The target was the ascorbate-specific PTS system EIIA component from Bacillota, or one domain of it: MILDMLKKENVQILDHVDDWKEAITVSLRSLEEQGYVTPDYAKGIIDITNEMGPYYVLTDDVALIHGRPETGVLKKQLAVTVLRKPIKFSEDGKPVRLLVALAATDSESHMSVIQTLAQLFMDEEALKELIQAETAEDVYEYLLVSLYHS

The starting design was a 90-residue minibinder: MDFEEFREIMENGSPEEIAEALEEAFEEGEEQFDALLKYLEENPVVDFDPEKMVAIKKMAARLEKRTGEPDLVRRALLYVLSVAFRVRAR

The predicted pose of the binder on its target:
Amino acid sequence: MILDMLKKENVQILDHVDDWKEAITVSLRSLEEQGYVTPDYAKGIIDITNEMGPYYVLTDDVALIHGRPETGVLKKQLAVTVLRKPIKFSEDGKPVRLLVALAATDSESHMSVIQTLAQLFMDEEALKELIQAETAEDVYEYLLVSLYHS
Amino acid sequence: MDFEEFREIMENGSPEEIAEALEEAFEEGEEQFDALLKYLEENPVVDFDPEKMVAIKKMAARLEKRTGEPDLVRRALLYVLSVAFRVRAR
Repeated sequence: MILDMLKKENVQILDHVDDWKEAITVSLRSLEEQGYVTPDYAKGIIDITNEMGPYYVLTDDVALIHGRPETGVLKKQLAVTVLRKPIKFSEDGKPVRLLVALAATDSESHMSVIQTLAQLFMDEEALKELIQAETAEDVYEYLLVSLYHS
Repeated sequence: MDFEEFREIMENGSPEEIAEALEEAFEEGEEQFDALLKYLEENPVVDFDPEKMVAIKKMAARLEKRTGEPDLVRRALLYVLSVAFRVRAR
């Protein structure tokens, strides 16, 4: 369930990142440090991006950063990064401010998490609240409330 | 197209064939599209594959441009992604 996968220390707000590679790297950093993923996970996502483009950019403002599970996922977890300054993952792509990193090891957890996140990403008011939150704690608490009852 | 044909394409089709089937289902009407998506939600048969994500995003972009209703197409795309991607653990 998504609530089992979201921890306060894996939610952050950053002012900016230099480019899309850094966006991927910083969005997964806490998960690497805590042993949920290996560094190969981020590298795999970057490699796929270079080959096929930014498949994980779902809509305006939102990227669901995820790769192939076999490329370095050790334990299931989420990490959330809000960017004050948006980043583009391609020259003519839409700007992104919300990066949700997904590490999932099994089909049941993966499906349930994506379905829950899809409902959140469709809610324009929820996205605005997340993007405009003042602190990482506010982002975390809003996610708990929004996702607990969805 | 009928549910059996749709399921076969979702389970066994190439990324492009899957995207084309979803686009065709959308063009047949909102009621038909919703019925097929509800079926997939209950019977998740599509394995995760970045190539399928790319094909589905291209389809969604075409629909978005054609319909002028980005929230509707965005919702359909995200819902399809939620049912189309499962971990290949089975």

The site combined target loops around Tyr55, Leu58 and His66 with a helical stretch that presented Met111, Ile114, Ala118, Phe121 and Met122. Binder helix 4 lay against the loops, while helix 5 brought Leu78 and Leu81 to the hydrophobic surface around target Leu58. All structures and binding effects described here were computed, and none was measured.

## Mutant 1

F48N + R74Q + R75S + F85Y was predicted to weaken binding greatly relative to the starting design. Binder Phe48 had rested against target His66 and Gly67, and Phe85 against target Ile114. Both arginines had touched target Met122, with Arg74 also forming backbone hydrogen bonds and a salt bridge to target Glu124. Shorter or more polar replacements probably supplied less of this contact, but the mutant had no reliable pose to examine.

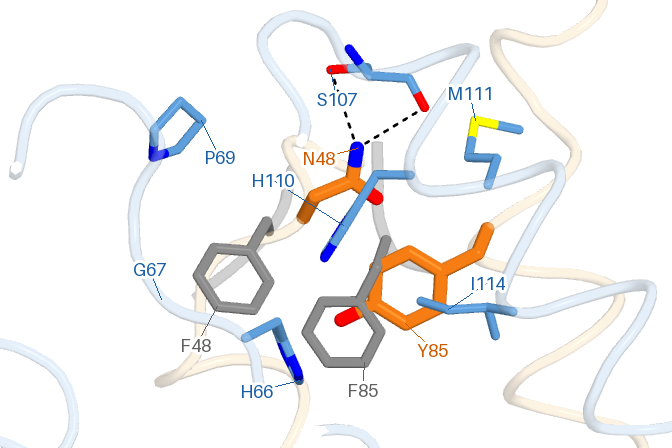
F48N and F85Y near target His66, Gly67 and Ile114, with old side chains gray, new ones orange and target residues blue. These views use one predicted model apiece and draw its polar contacts as dashes; only those that persist from model to model count as bonds in the text.

## Mutant 2

M53I + K57Y + D71W + R75V had a strongly negative predicted effect. Binder Met53 had lain against target Tyr55 and His66, Lys57 had hydrogen-bonded to the backbone of target Pro54 and Val57, and Arg75 had reached target Met122. The model could not place the mutant with confidence. Any benefit from removing binder Asp71, which sat near the like charge of target Glu124, was apparently outweighed.

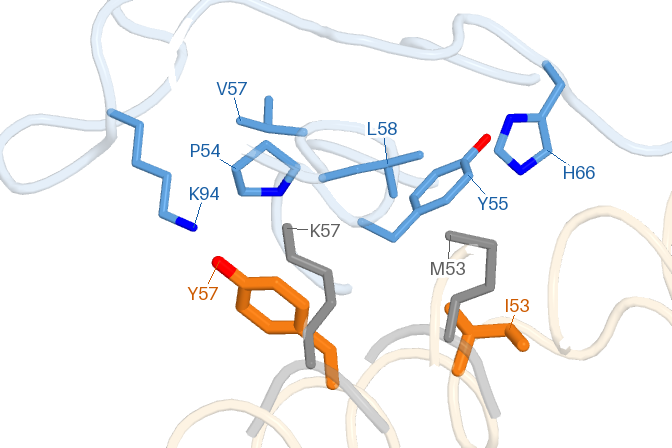
K57Y and M53I beside target Pro54, Tyr55, Val57 and His66.

## Mutant 3

P50I + M53Q + D71R left predicted binding about the same. Binder Ile50 kept the proline's contacts with target Ile48, Tyr55 and Arg68, exchanging Met52 for Gly67. Gln53 traded the methionine's packing for a hydrogen bond to target His66, and Arg71 turned a likely repulsion from target Glu124 into a salt bridge. These polar gains may only have offset the lost packing, and the starting design remained the running best.

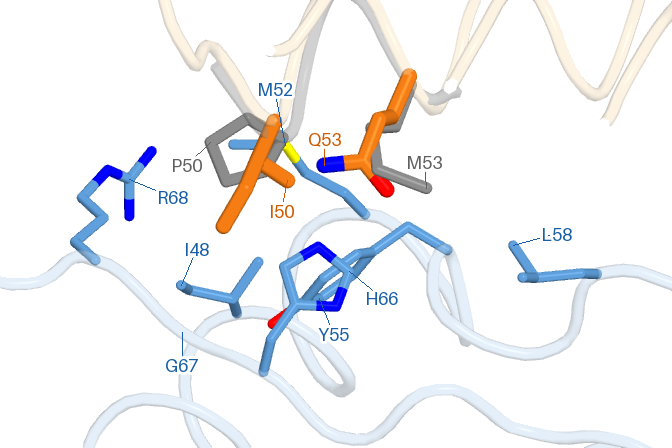
P50I and M53Q among target Ile48, Tyr55, His66 and Arg68.

## Mutant 4

P50Q + M53E + K57W was predicted to impair binding, and no dependable pose emerged. All three positions had contacted target Tyr55. Polar side chains at 50 and 53 may have covered its ring poorly, while tryptophan at 57 lacked the flexible amine with which lysine had reached the target backbone.

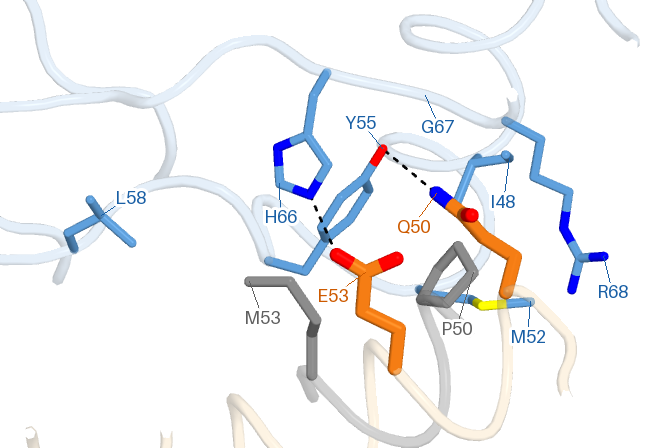
P50Q and M53E near target Met52, Tyr55 and His66.

## Mutant 5

P50I + M53Q + A61D + V87P was predicted to stabilize the complex and became the running best. Binder Ile50 lay against target Tyr55 and Arg68, and Gln53 hydrogen-bonded to both target His66 and the Tyr55 backbone. Pro87 added target Glu108 to the valine's contact with Ser107, whereas position 61 made no lasting contact as either residue.

The binder also shifted. Its Phe48 left target His66 for His110 and Met111, Glu64 gained a salt bridge with target Lys94, and Ser82 gained a backbone hydrogen bond with target Gln115. Binder Lys57 lost its bond to target Pro54, and Arg74 its packing against target Met122. Since P50I and M53Q had brought no gain in mutant 3, the improvement seemed to depend on the combination.

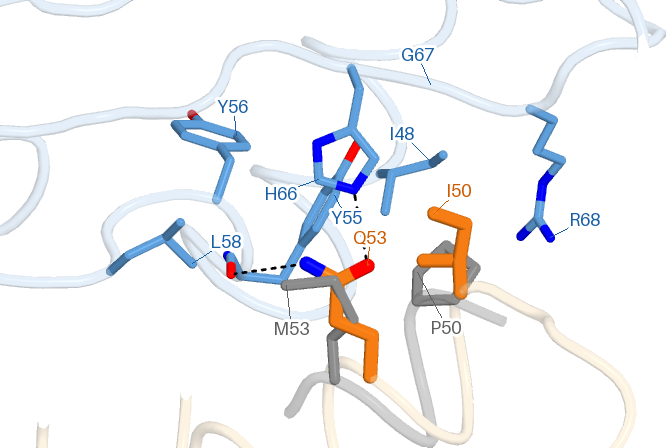
P50I and M53Q with target Tyr55, His66 and Arg68.

## Mutant 6

With F48S + E64M + K65D + F85I, the binder was much less likely to bind, by the model. Ser48 lost the ring's contacts with target His110 and Met111, and Met64 could not keep the salt bridge to target Lys94. Ile85 still touched target Met111, and position 65 stayed out of steady contact. Binder Leu78 also came away from target Leu58 and Phe121, suggesting that the hydrophobic center had loosened.

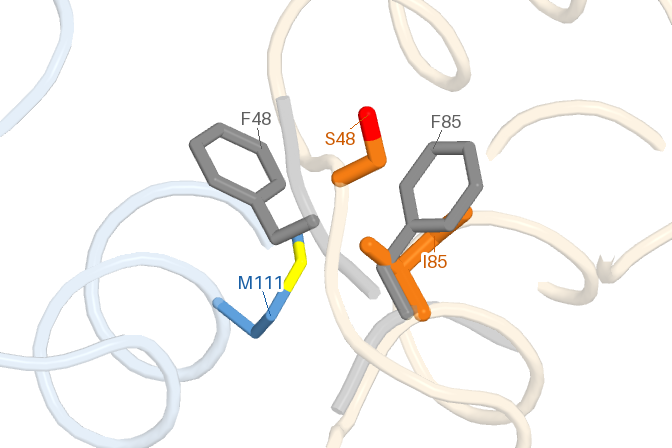
F48S and F85I with target Met111, the old binder superimposed on the new pose.

## Mutant 7

F48S + P87Y made little difference to predicted binding and was not kept. Binder Ser48 again lost contact with target His110 and Met111, while Tyr87 only grazed target Met111 in place of the proline's contacts with Ser107 and Glu108. Phe48 was therefore dispensable in this combination, and its removal alone was unlikely to explain mutant 6.

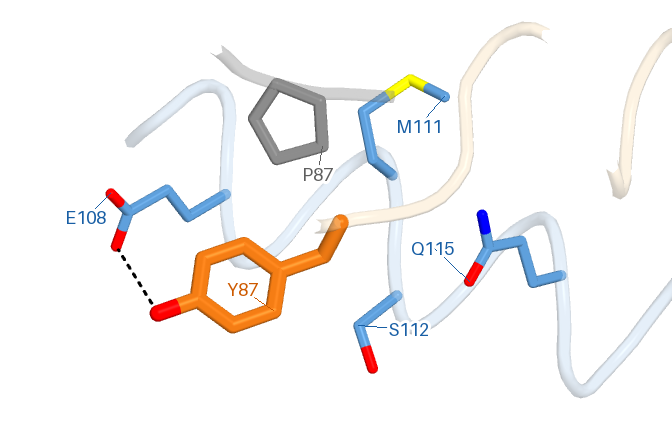
P87Y near target Glu108 and Met111, the old binder superimposed on the new pose.

## Mutant 8

F48S + E51F + R74V + L81V was predicted to destabilize the complex severely, leaving its arrangement uncertain. Binder Glu51 had formed a salt bridge with target Arg68, which phenylalanine could not do. Arg74 had touched target Thr59, and Leu81 had brushed target Leu58, Met111 and Ile114. Valine shortened both side chains and is a weaker helix former, so the three substitutions accompanying the previously tolerated F48S were the likelier causes.

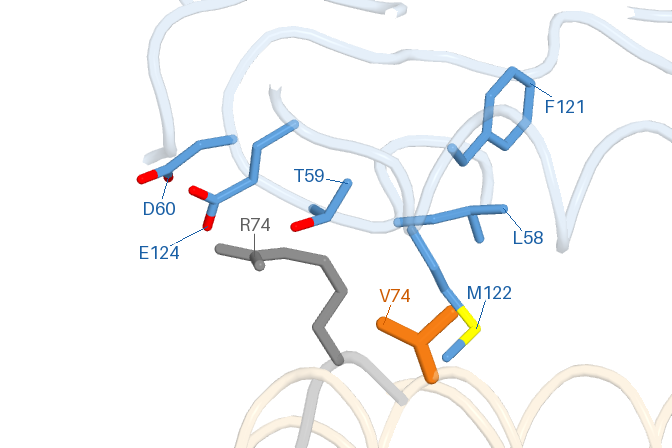
R74V near target Leu58, Thr59, Met122 and Glu124.

## Mutant 9

I56L + D71R was predicted to strengthen binding and became the running best. Binder Arg71 replaced an acid facing target Glu124 with a salt bridge, and Arg75 gained a hydrogen bond to the backbone of target Met122. Position 56 had no steady target contact before or after. Charge complementarity was the most visible explanation, although D71R had given no net gain in mutant 3 and Leu56 could have acted within the binder.

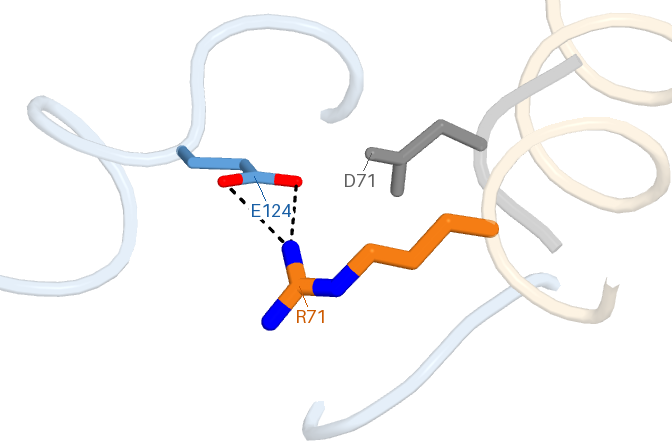
D71R opposite target Glu124.

## Mutant 10

The predicted effect of L40A + S82A was strongly negative. Binder position 82 exchanged contact with target Gln119 for Gln115, and Phe48 lost a contact with target Ile114. Position 40, in helix 3, had no steady target contact in either form. The interface changes explained little, and shortening Leu40 may instead have disturbed the binder's own packing.

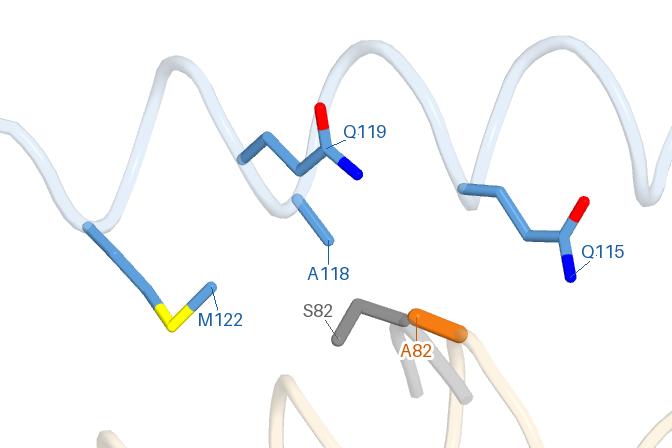
S82A beside target Gln115, Ala118, Gln119 and Met122.

## Mutant 11

V54D + K57E + P87L was predicted to impair binding greatly, and the model settled on no convincing pose. Binder Val54 had nestled against target Met52 and Tyr55, Lys57 against the same tyrosine, and Pro87 against target Glu108. Two new carboxylates beside a largely nonpolar patch would have been costly to strip of water, though the effect of Leu87 could not be separated from theirs.

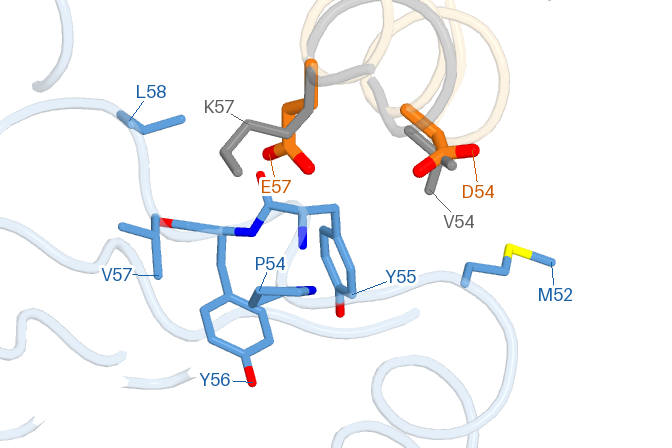
K57E and V54D near target Met52, Tyr55 and Val57, the mutant superimposed on the earlier design's pose.

## Mutant 12

V46E + Y79E + S82A had a positive predicted effect, and all three substitutions passed into the running best. Binder position 46 remained without steady contact, and Glu79 skimmed target Met122 as the tyrosine had. Ala82 lay lightly against target Gln115, Ala118, Gln119 and Met122. Binder Leu77 gained contact with target Leu58, while Arg75 lost its hydrogen bond to target Met122.

A small, helix-favoring alanine may have helped helix 5 settle, but these modest changes did not clearly account for the gain. The presence of S82A here did point to L40A as the likelier liability in mutant 10.

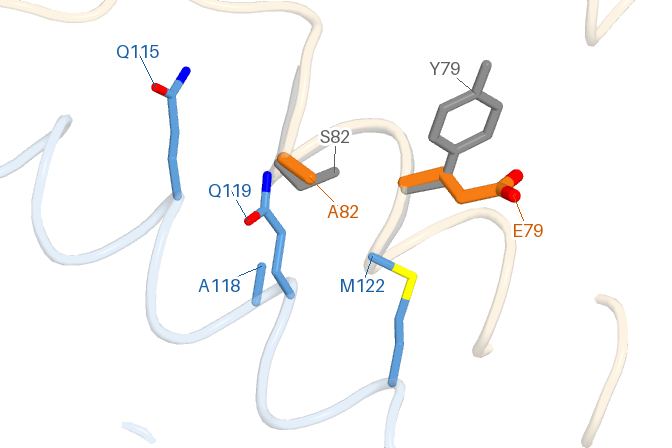
S82A and Y79E facing target Gln115, Ala118, Gln119 and Met122.

## Mutant 13

R75Y + A82H + P87Q made the binder far less likely to bind, by the model. Tyr75 lost the arginine's contact with target Met122, His82 only brushed target Gln115, and Gln87 met target Met111. Binder Lys57 and Leu81 made new contacts, but Phe48 left target Ile114, Gln53 lost its bond to the target Tyr55 backbone, and Arg74 left target Thr59. A ring at 82 may have been too bulky to sit against the target helix.

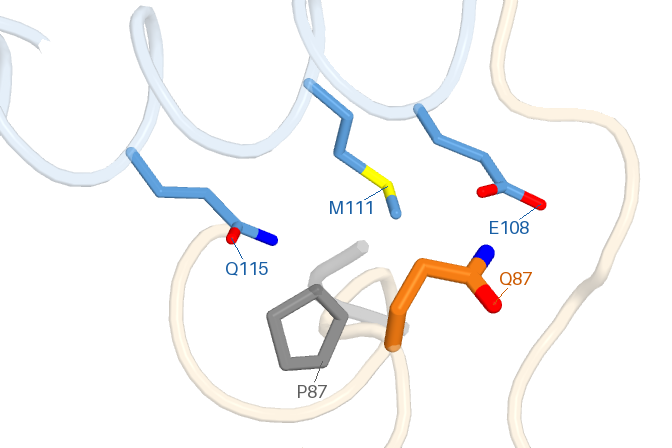
P87Q near target Glu108, Met111 and Gln115.

## Mutant 14

A large predicted weakening of binding followed E51L + Q53M + L81K + A82M, with no trustworthy pose. Binder Leu51 could not maintain the salt bridge to target Arg68, nor could the Met53 side chain replace glutamine's hydrogen bonding to the target Tyr55 backbone. Lys81 put a charge where leucine had contacted target Leu58 and Ile114, and Met82 added bulk beside the target helix. Any of these could have contributed.

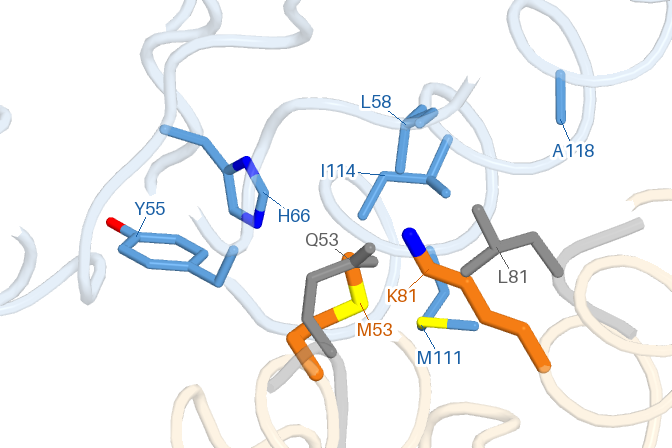
L81K and Q53M with target Tyr55, Leu58, His66 and Ile114.

## Mutant 15

P70D + F85V + R88L was predicted to destabilize the complex. Locally, little was lost: binder Asp70 formed a salt bridge with target Lys94, Val85 kept contact with target Met111 and the backbone hydrogen bond to Gln115, and Leu88 still touched target Glu108. Farther away, however, binder Gln53 lost both packing and hydrogen bonding with target Tyr55, and Phe48 left target Ile114. These losses may have outweighed the new ion pair.

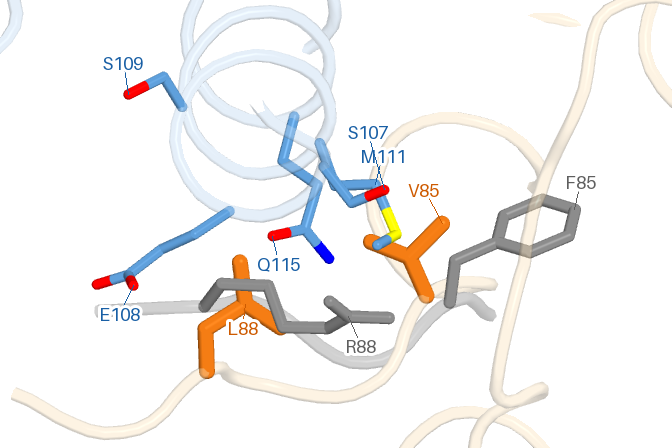
R88L and F85V beside target Glu108, Met111 and Gln115.

## Mutant 16

For F48T + A82D, the predicted effect was large and negative. Binder Thr48 lost the ring's contacts with target His110, Met111 and Ile114, and Asp82 retained only a glancing contact with target Gln115. Despite some gains elsewhere, the binder lost the links from Glu51 to target Arg68, Gln53 to the target Tyr55 backbone and Arg75 to target Met122. Because a small residue at 48 had been tolerated once, the charge near target Ala118 and Met122 was a plausible contributor.

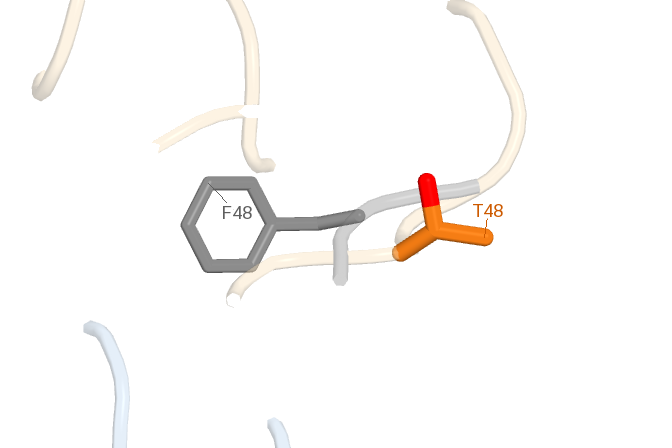
F48T, with the old binder superimposed on the new pose and no target residue close enough to draw.

## Mutant 17

F48M + K57A + R74I + L81I was predicted to weaken binding sharply. Each replacement kept only part of its predecessor's reach: Met48 touched just target Met111, Ala57 grazed target Tyr55, Ile74 kept target Thr59 but lost the hydrogen bond to the Leu58 backbone, and Ile81 kept target Ile114 but left Leu58. Binder Gln53 also lost its bond to target Tyr55, and Leu78 came away from target Phe121. New peripheral contacts apparently could not compensate for a thinner center.

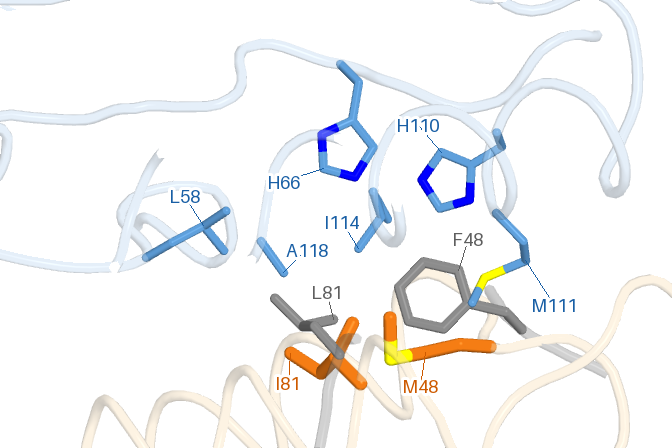
L81I and F48M among target Leu58, His110, Met111 and Ile114.

## What the predictions favored

The best design was mutant 12, which carried V46E + P50I + M53Q + I56L + A61D + D71R + Y79E + S82A + V87P. It had a confidently modelled interface and was predicted to bind far better than the starting design.

Its sequence was: MDFEEFREIMENGSPEEIAEALEEAFEEGEEQFDALLKYLEENPVEDFDIEKQVALKKMADRLEKRTGEPRLVRRALLEVLAVAFRPRAR

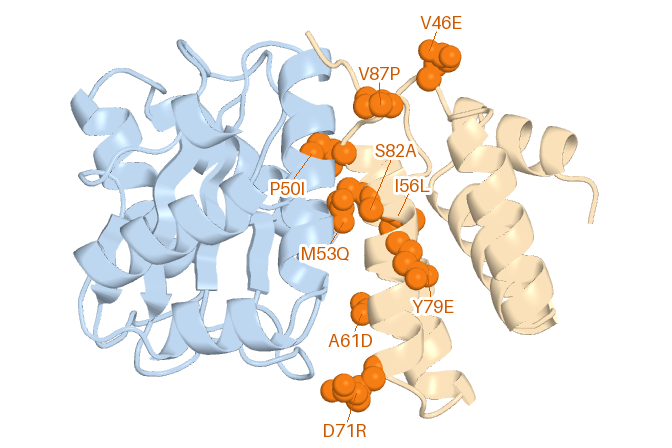
The final complex, with the target pale blue, the binder pale orange and side chains that differ from the start as orange spheres.

Since substitutions always came in groups, the preferences for single positions were inferences. The predictions favored a hydrophobic center in which binder Leu77, Leu78 and Leu81 surrounded target Leu58, with Leu78 extending to target Phe121 and Met122. Beside it, position 82 suited a small, uncharged residue. Binder Phe48 and Phe85 covered target Met111, although Phe48 could be spared in one combination.

Around target Tyr55, the model favored nonpolar side chains at binder positions 50 and 54, a long lysine at 57, and a glutamine at 53 that could hydrogen-bond to the target backbone. At the rim it favored complementary charges: binder Glu51 with target Arg68, Glu64 with target Lys94, and Arg71 with target Glu124. Arginines at binder positions 74 and 75 supplied reach to target Thr59 and Met122.

The predictions argued against charges at binder positions 54, 81 or 82, bulk at 82, replacing Lys57, Arg74 or Leu81, and truncating Leu40. Above all, they disfavored combinations that added peripheral contacts while loosening the hold on target Tyr55 and Leu58.